A single tyrosine, the only aromatic residue of the site, sat in a loop beside helices that mixed nonpolar side chains with mostly acidic charges. This surface belonged to the target, an MmcQ/YjbR family DNA-binding protein from Acidobacteriota, and the binder was a nanobody (VHH). Nothing here was measured: every structure and every outcome was a computed prediction.

Target sequence: MNFDTVRNIGLRLPGVEESTAYGQPALKIHGKLLACLPAHRSAEPASLVVCVDIHDRAELLAAAPDVYYVTEHYMAYSSVLVRLSRVTPDVLRDLLRMAHKFVTRNAAPRSPARKRRKLAPRK

Starting nanobody: EVQLVESGGGLVQAGGSLRLFCAASGFDIEDYAMAWLRQAPGKRREWVADIRSDGSTNYADSVKDRFTISRDNAKNTVSLQMNSLKPEDTAIYFCARAFPAISPGLLGSEPAYRYWGQGTQVTVSS

Residues were numbered sequentially along each chain, not by an antibody scheme. Each mutant was made from the best design so far, called the template, and compared with it. The first template was the starting nanobody, which could not be placed on the target with confidence.

## Mutant 1: L106R

L106R, in CDR3, left predicted affinity about the same. Trading a nonpolar side chain for a long, positive one gave no reliable binding geometry, so there were no contacts to compare. The starting nanobody remained the template.

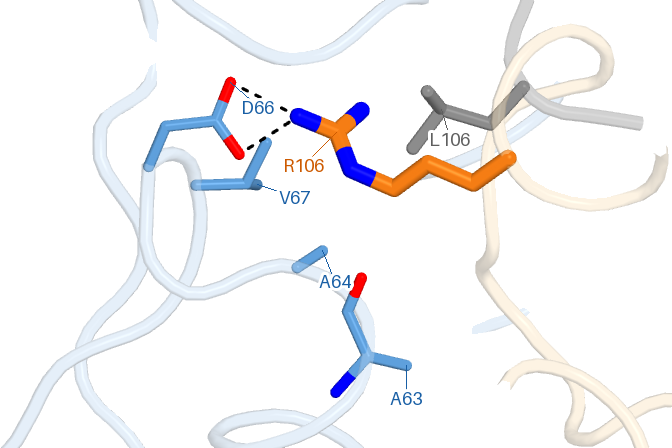
L106R with target A63, A64, D66 and V67, showing the old side chain in gray, the new one in orange and target residues in blue. Throughout, dashed lines are the polar contacts of just the one model drawn; some don't hold up in repeat predictions, and the text doesn't count them.

## Mutant 2: A33S/G108V/S109F

Predicted binding was weaker with A33S/G108V/S109F. These mutations added a hydroxyl in CDR1 and two larger hydrophobic side chains in CDR3. The nanobody's position was uncertain both before and after, so contacts could not explain the loss, and the set was dropped.

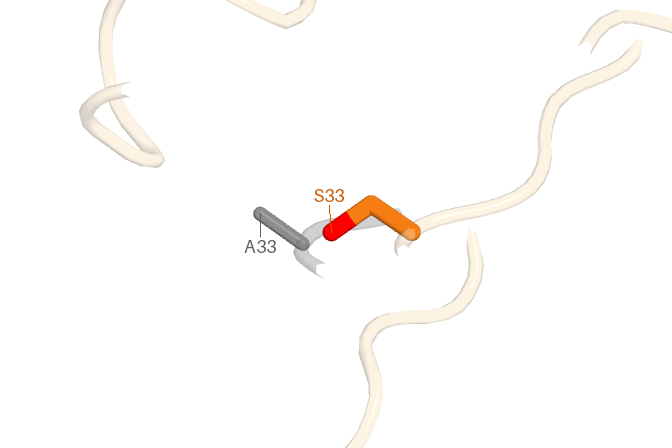
A33S, with no target residue near enough to be drawn.

## Mutant 3: S103P/L106R/P111E

S103P/L106R/P111E, all in CDR3, gave higher predicted affinity and became the template. For the first time the nanobody had a well-defined place on the target. Its P103 rested against target A64 and V91, while R106 lay against target A64 and formed a salt bridge with D66 in the same loop. Binder E111 only grazed target A62 and A63.

L106R alone had made no appreciable difference, so the gain apparently needed at least one of the other mutations. Proline may have stiffened CDR3 in a shape that presented the arginine to the target's aspartate, but its contribution to this step was not isolated.

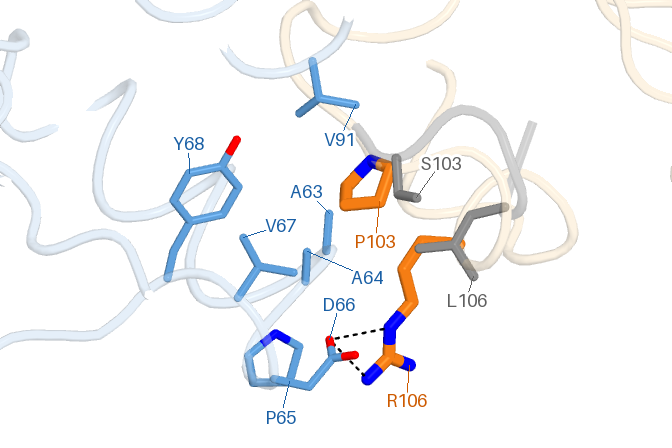
L106R and S103P with target residues A63 through Y68 and V91.

## Mutant 4: I102T

The modelled interaction got weaker with I102T. In the template, this CDR3 isoleucine had leaned on target A63; with threonine, the complex was no longer reliably defined. Threonine kept the branched shape but was smaller and more polar, probably a poor match for the alanine's methyl group. I102 stayed.

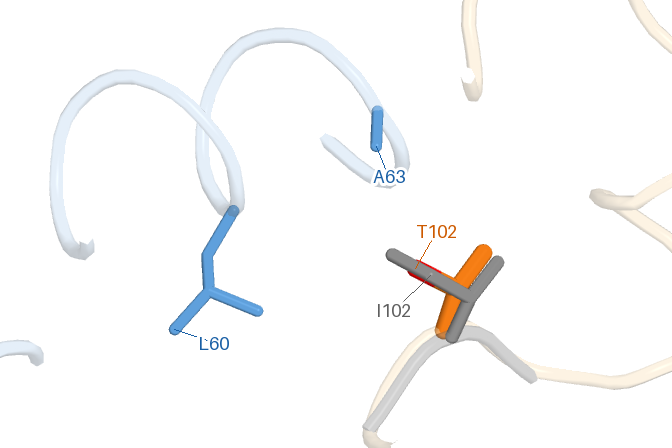
I102T with target L60 and A63.

## Mutant 5: P103V

P103V lowered predicted affinity and was not kept. Valine preserved the contact with target V91 but lost the one with A64, and the nanobody shifted. Binder R106 came away from target A64 and D66, and binder R52 lost a salt bridge to target D94.

New contacts did not make up the difference, although binder D28 and D31 reached target K101 and binder R97 paired with target E59. Since both side chains were nonpolar and similar in size, the result suggested that proline's constraint on the backbone mattered.

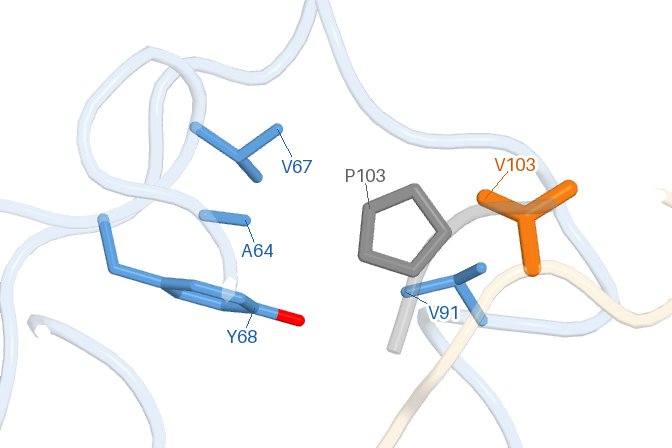
P103V with target A64, V67, Y68 and V91.

## Mutant 6: I102L

With I102L, predicted binding was stronger, and this mutant became the template. Where isoleucine had pressed on target A63, leucine lightly brushed L60, A63 and V91. Elsewhere, binder D31 gained a contact with the target's R97, and the salt bridge from binder R52 to target D94 disappeared. Moving the branch point outward may have eased the fit among these nonpolar residues, though the contacts alone did not explain the gain.

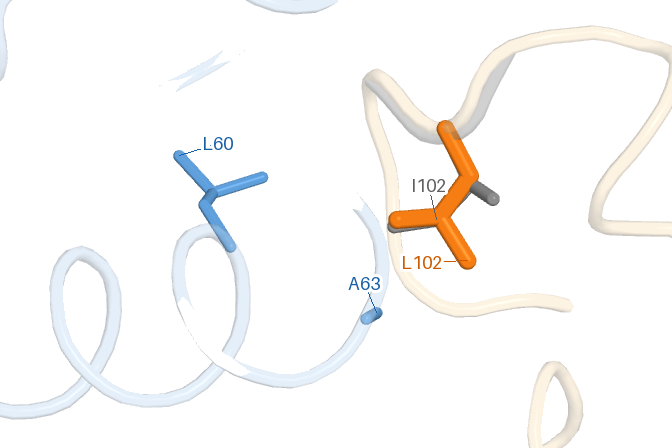
I102L with target L60 and A63.

## Mutant 7: L102Y

L102Y made predicted affinity much lower. Leucine's light contacts with target L60, A63 and V91 gave way to a complex with no dependable geometry. A large ring with a polar tip presumably did not fit there. Together with the threonine result, this pointed to a medium-sized aliphatic side chain at this position, and L102 was retained.

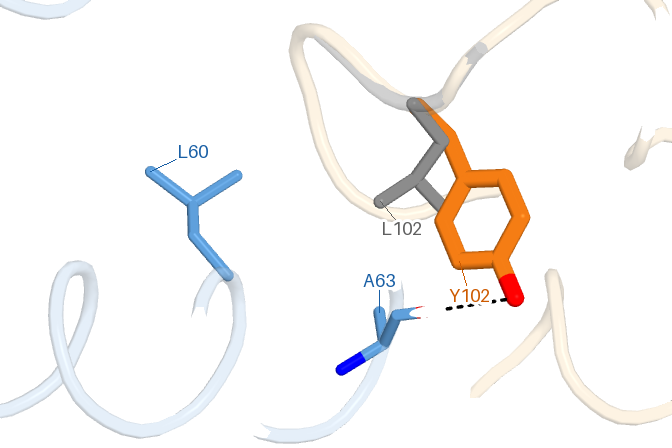
L102Y with target L60 and A63.

## Mutant 8: F99K

F99K, in CDR3, weakened the modelled interaction and was discarded. Phenylalanine had lain across target D56, E59, L60 and M98, spanning two helices, whereas lysine made only a glancing contact with E59. Despite the nearby acids, the new positive charge formed no salt bridge. Covering the hydrophobic pair of target L60 and M98 seemed to matter more here than matching charge.

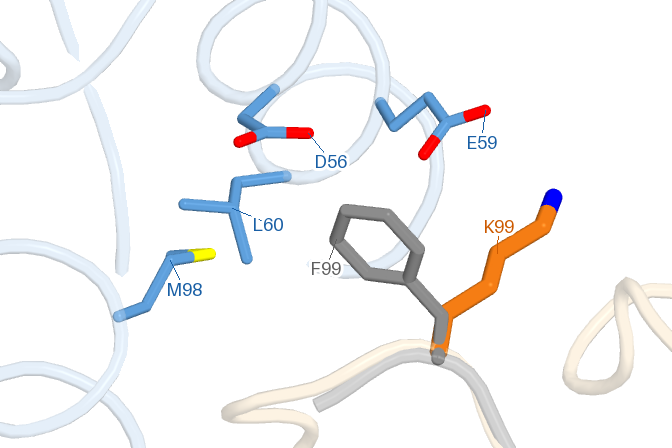
F99K with target D56, E59, L60 and M98.

## Mutant 9: F99Y

Predicted binding was much weaker for F99Y. Of phenylalanine's four target partners, tyrosine kept E59 and lost D56, L60 and M98. The only chemical difference was a hydroxyl, which may have made the side chain too long or too costly to bury against the nonpolar patch. The template kept F99.

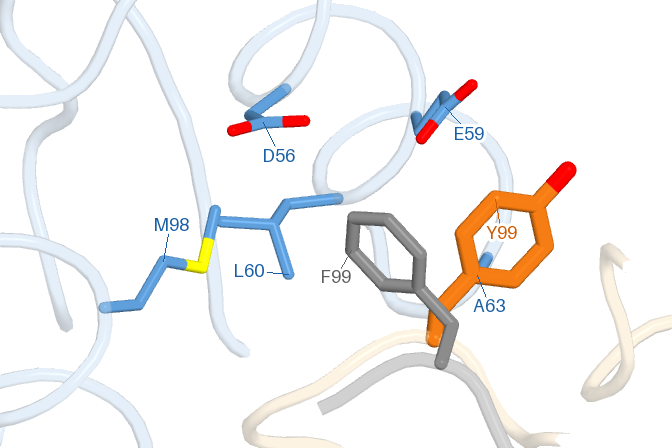
F99Y with target D56, E59, L60, A63 and M98.

## Mutant 10: Y32D/D54R/P100Y

Y32D/D54R/P100Y, one mutation in each CDR, had lower predicted affinity. In CDR1, Y32 had hydrogen-bonded to target K101, while aspartate only skimmed target R97 and K101. In CDR2, D54 had made a backbone hydrogen bond to target D90 despite their shared negative charge. Arginine lost that bond and lay against target R93, exchanging one like-charge pairing for another.

In CDR3, Y100 kept proline's contact with target M98, added D94 and hydrogen-bonded to K101. The nanobody also moved, linking its R52 to target D94 and its S56 to target D90, but bringing its R97 near the positive target K101. Repulsion and lost hydrogen bonds may have outweighed the additions, though no one mutation could be blamed. None was kept.

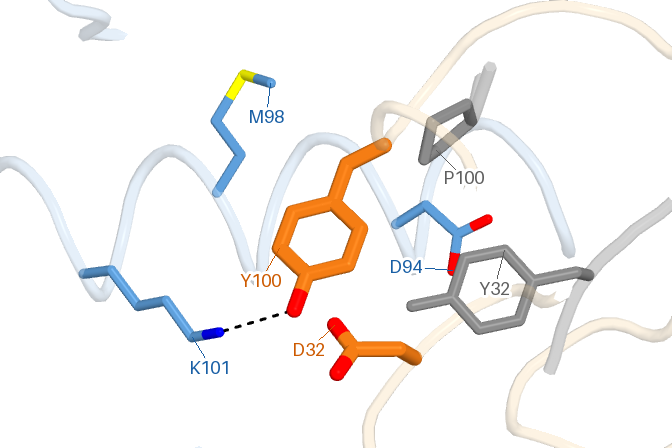
P100Y and Y32D with target D94, M98 and K101.

## Mutant 11: F99W/A101L/P103Y

The modelled interaction got much weaker with F99W/A101L/P103Y, and the template stood. All three CDR3 side chains grew, and the nanobody changed position. W99 lay on target E59, A62 and A63, giving up D56, L60 and M98. L101 kept alanine's contacts with target D94 and L95 and added M98, but lost the backbone hydrogen bond to the site's tyrosine, Y68. Y103 found no stable partner where proline had met target A64.

Salt bridges formed from binder D28 to target R105 and from binder R97 to target E59, while binder R106 lost a hydrogen bond to the backbone of target A63. The combined bulk probably kept CDR3 from seating as before.

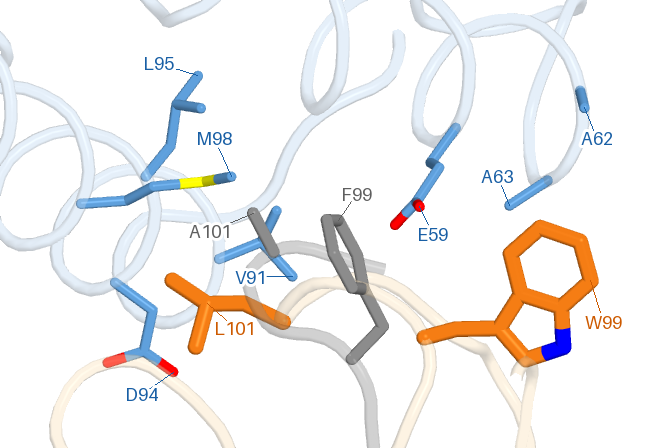
A101L and F99W with target E59, A62, A63, V91, D94, L95 and M98.

## Mutant 12: F99L

F99L raised predicted affinity and was carried forward as the template. Leucine met the same target residues as phenylalanine, namely D56, E59, L60 and M98, but the nanobody settled differently. Binder R97 formed a salt bridge with target E59, binder R114 came against that same glutamate, and binder P100 reached target D94.

The shift also removed the like-charge approach of binder D54 to target D90, at the price of the contacts from binder D31 to target R97 and from binder P103 to target A64. The smaller side chain plausibly covered the same patch while letting its neighbors fit better.

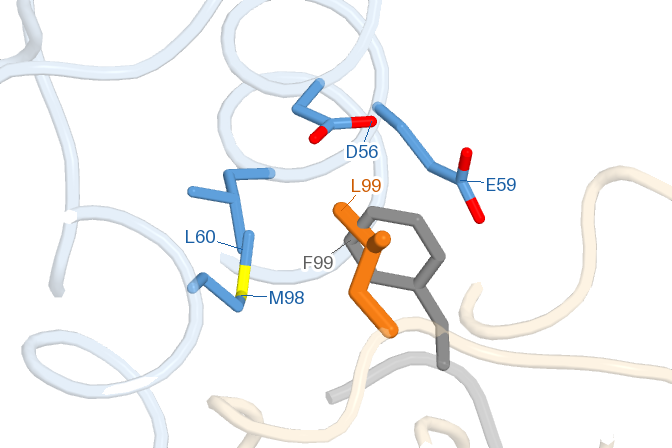
F99L with target D56, E59, L60 and M98.

## Mutant 13: R97Y

R97Y, at the start of the binder's CDR3, led to weaker predicted binding and was set aside. The salt bridge to target E59 vanished, and tyrosine made no lasting contact in its place. As the nanobody shifted, its R114 formed salt bridges with target D56 and E59 and its L102 met target L60, but these apparently did not compensate.

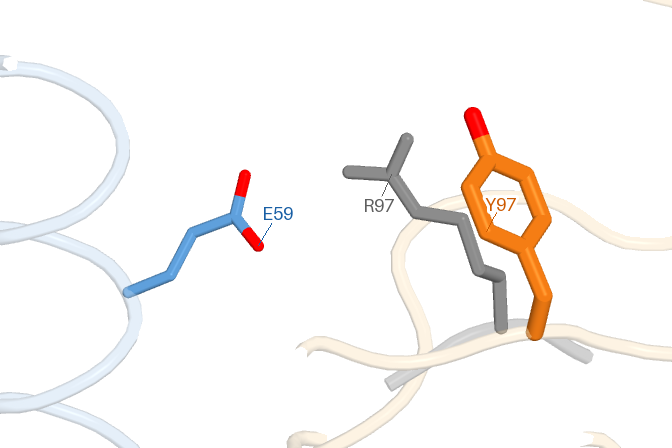
R97Y with target E59.

## Mutant 14: R97S

For R97S, predicted affinity was lower as well. Short, neutral serine lost the salt bridge to target E59 and had no steady partner, while binder R114 again paired with target D56 and E59. A loss with both a small and a large replacement suggested that the missing charge or reach mattered more than crowding. The template was unchanged.

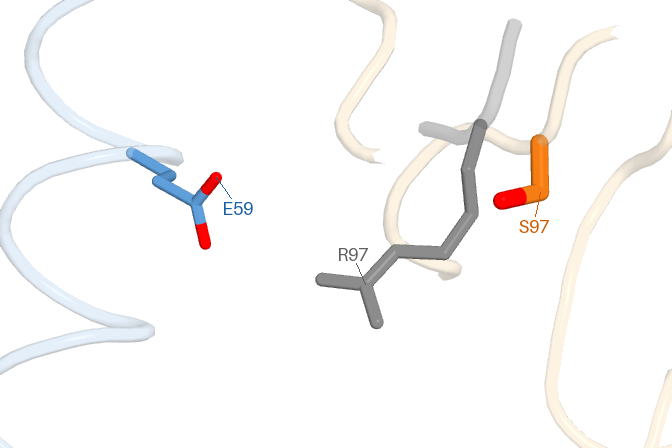
R97S with target E59.

## Mutant 15: A101F/L102I/Y115T

A101F/L102I/Y115T, all in CDR3, made predicted binding much weaker and was rejected. In the template, A101 had sat against target D94 and L95 with its backbone bonded to Y68, L102 had contacted target A63, and Y115 had just reached target E59. The mutant could no longer be placed reliably. A phenyl ring in alanine's close quarters was a plausible cause, but L102I also reversed an earlier gain, and the three effects could not be separated.

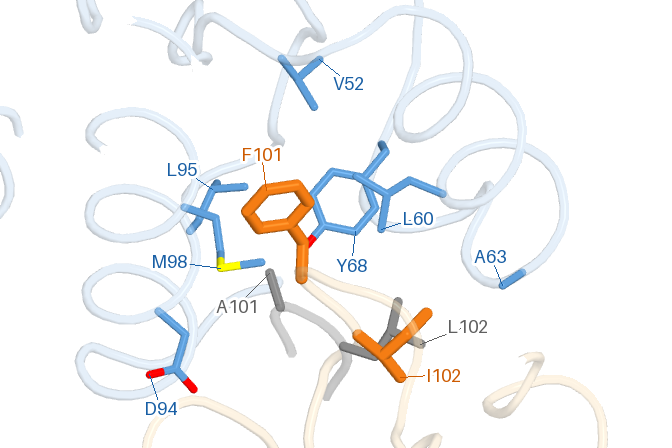
A101F and L102I with target V52, L60, A63, Y68, D94, L95 and M98.

## Mutant 16: R97G

With R97G, the modelled interaction got weaker. Removing the side chain abolished its salt bridge to target E59, and binder D54 drew near the like-charged target D90. Binder R114 once more bridged to target D56 and E59. Across all three replacements, that second arginine seemed unable to stand in fully for binder R97, which was retained.

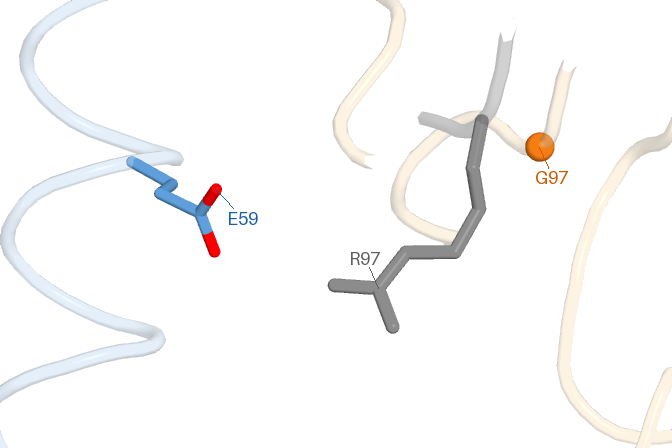
R97G with target E59.

## Mutant 17: L99F/R106K/R114N

Predicted affinity was much lower for L99F/R106K/R114N, so these CDR3 mutations were not adopted. F99 touched the same four target residues as leucine. K106 preserved the salt bridge to target D66 and the contact with A64 but lost A63, and N114 gave up the contact with target E59.

The nanobody shifted, separating its R97 from target E59 and its P100 from target D94, and returning its D54 toward target D90. New bonds from binder D31 to target R97 and from binder S53 to target D94 did not offset this. Much of the rearrangement mirrored F99L in reverse, so phenylalanine probably contributed, but the cost of each arginine mutation was unknown.

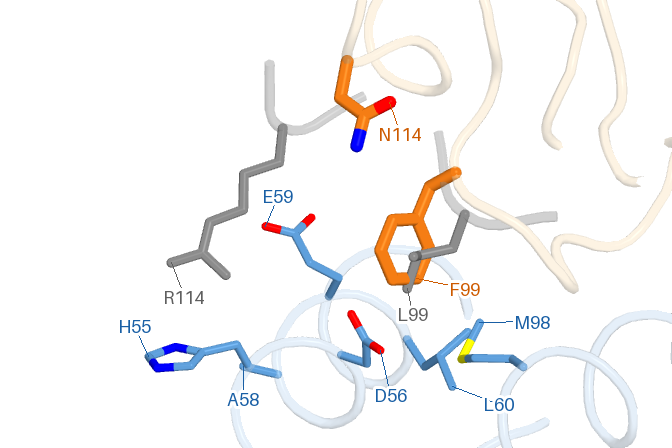
L99F and R114N with target H55, D56, A58, E59, L60 and M98.

## The resulting design

The best design was mutant 12, carrying F99L/I102L/S103P/L106R/P111E, all in CDR3. Its predicted binding was much stronger than that of the starting nanobody, and its interface was modelled with confidence.

Final nanobody: EVQLVESGGGLVQAGGSLRLFCAASGFDIEDYAMAWLRQAPGKRREWVADIRSDGSTNYADSVKDRFTISRDNAKNTVSLQMNSLKPEDTAIYFCARALPALPPGRLGSEEAYRYWGQGTQVTVSS

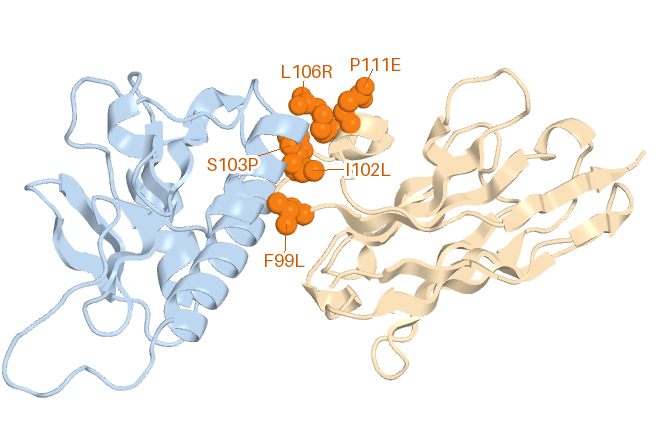
The whole final complex, with the target in pale blue, the binder in pale orange and side chains that differ from the start as orange spheres.

The predictions favored a CDR3 that laid compact nonpolar side chains against the target's helices. Leucine did best at binder position 99, covering target L60 and M98, and at 102, beside target A63. Between them, binder P100 met target D94 and M98, and the small A101 met target D94 and L95 while its backbone bonded to Y68. Proline was preferred to valine at 103, perhaps for loop shape.

Around that core, the favored design paired opposite charges: binder R97 with target E59, binder R106 with target D66, and binder D31 with target K101, with binder R114 also against E59. Of these, arginine at 97 had the most direct support. The predictions argued against neutral replacements there, lysine or tyrosine at 99, threonine or tyrosine at 102 and, on evidence from combined mutations only, larger side chains at 101.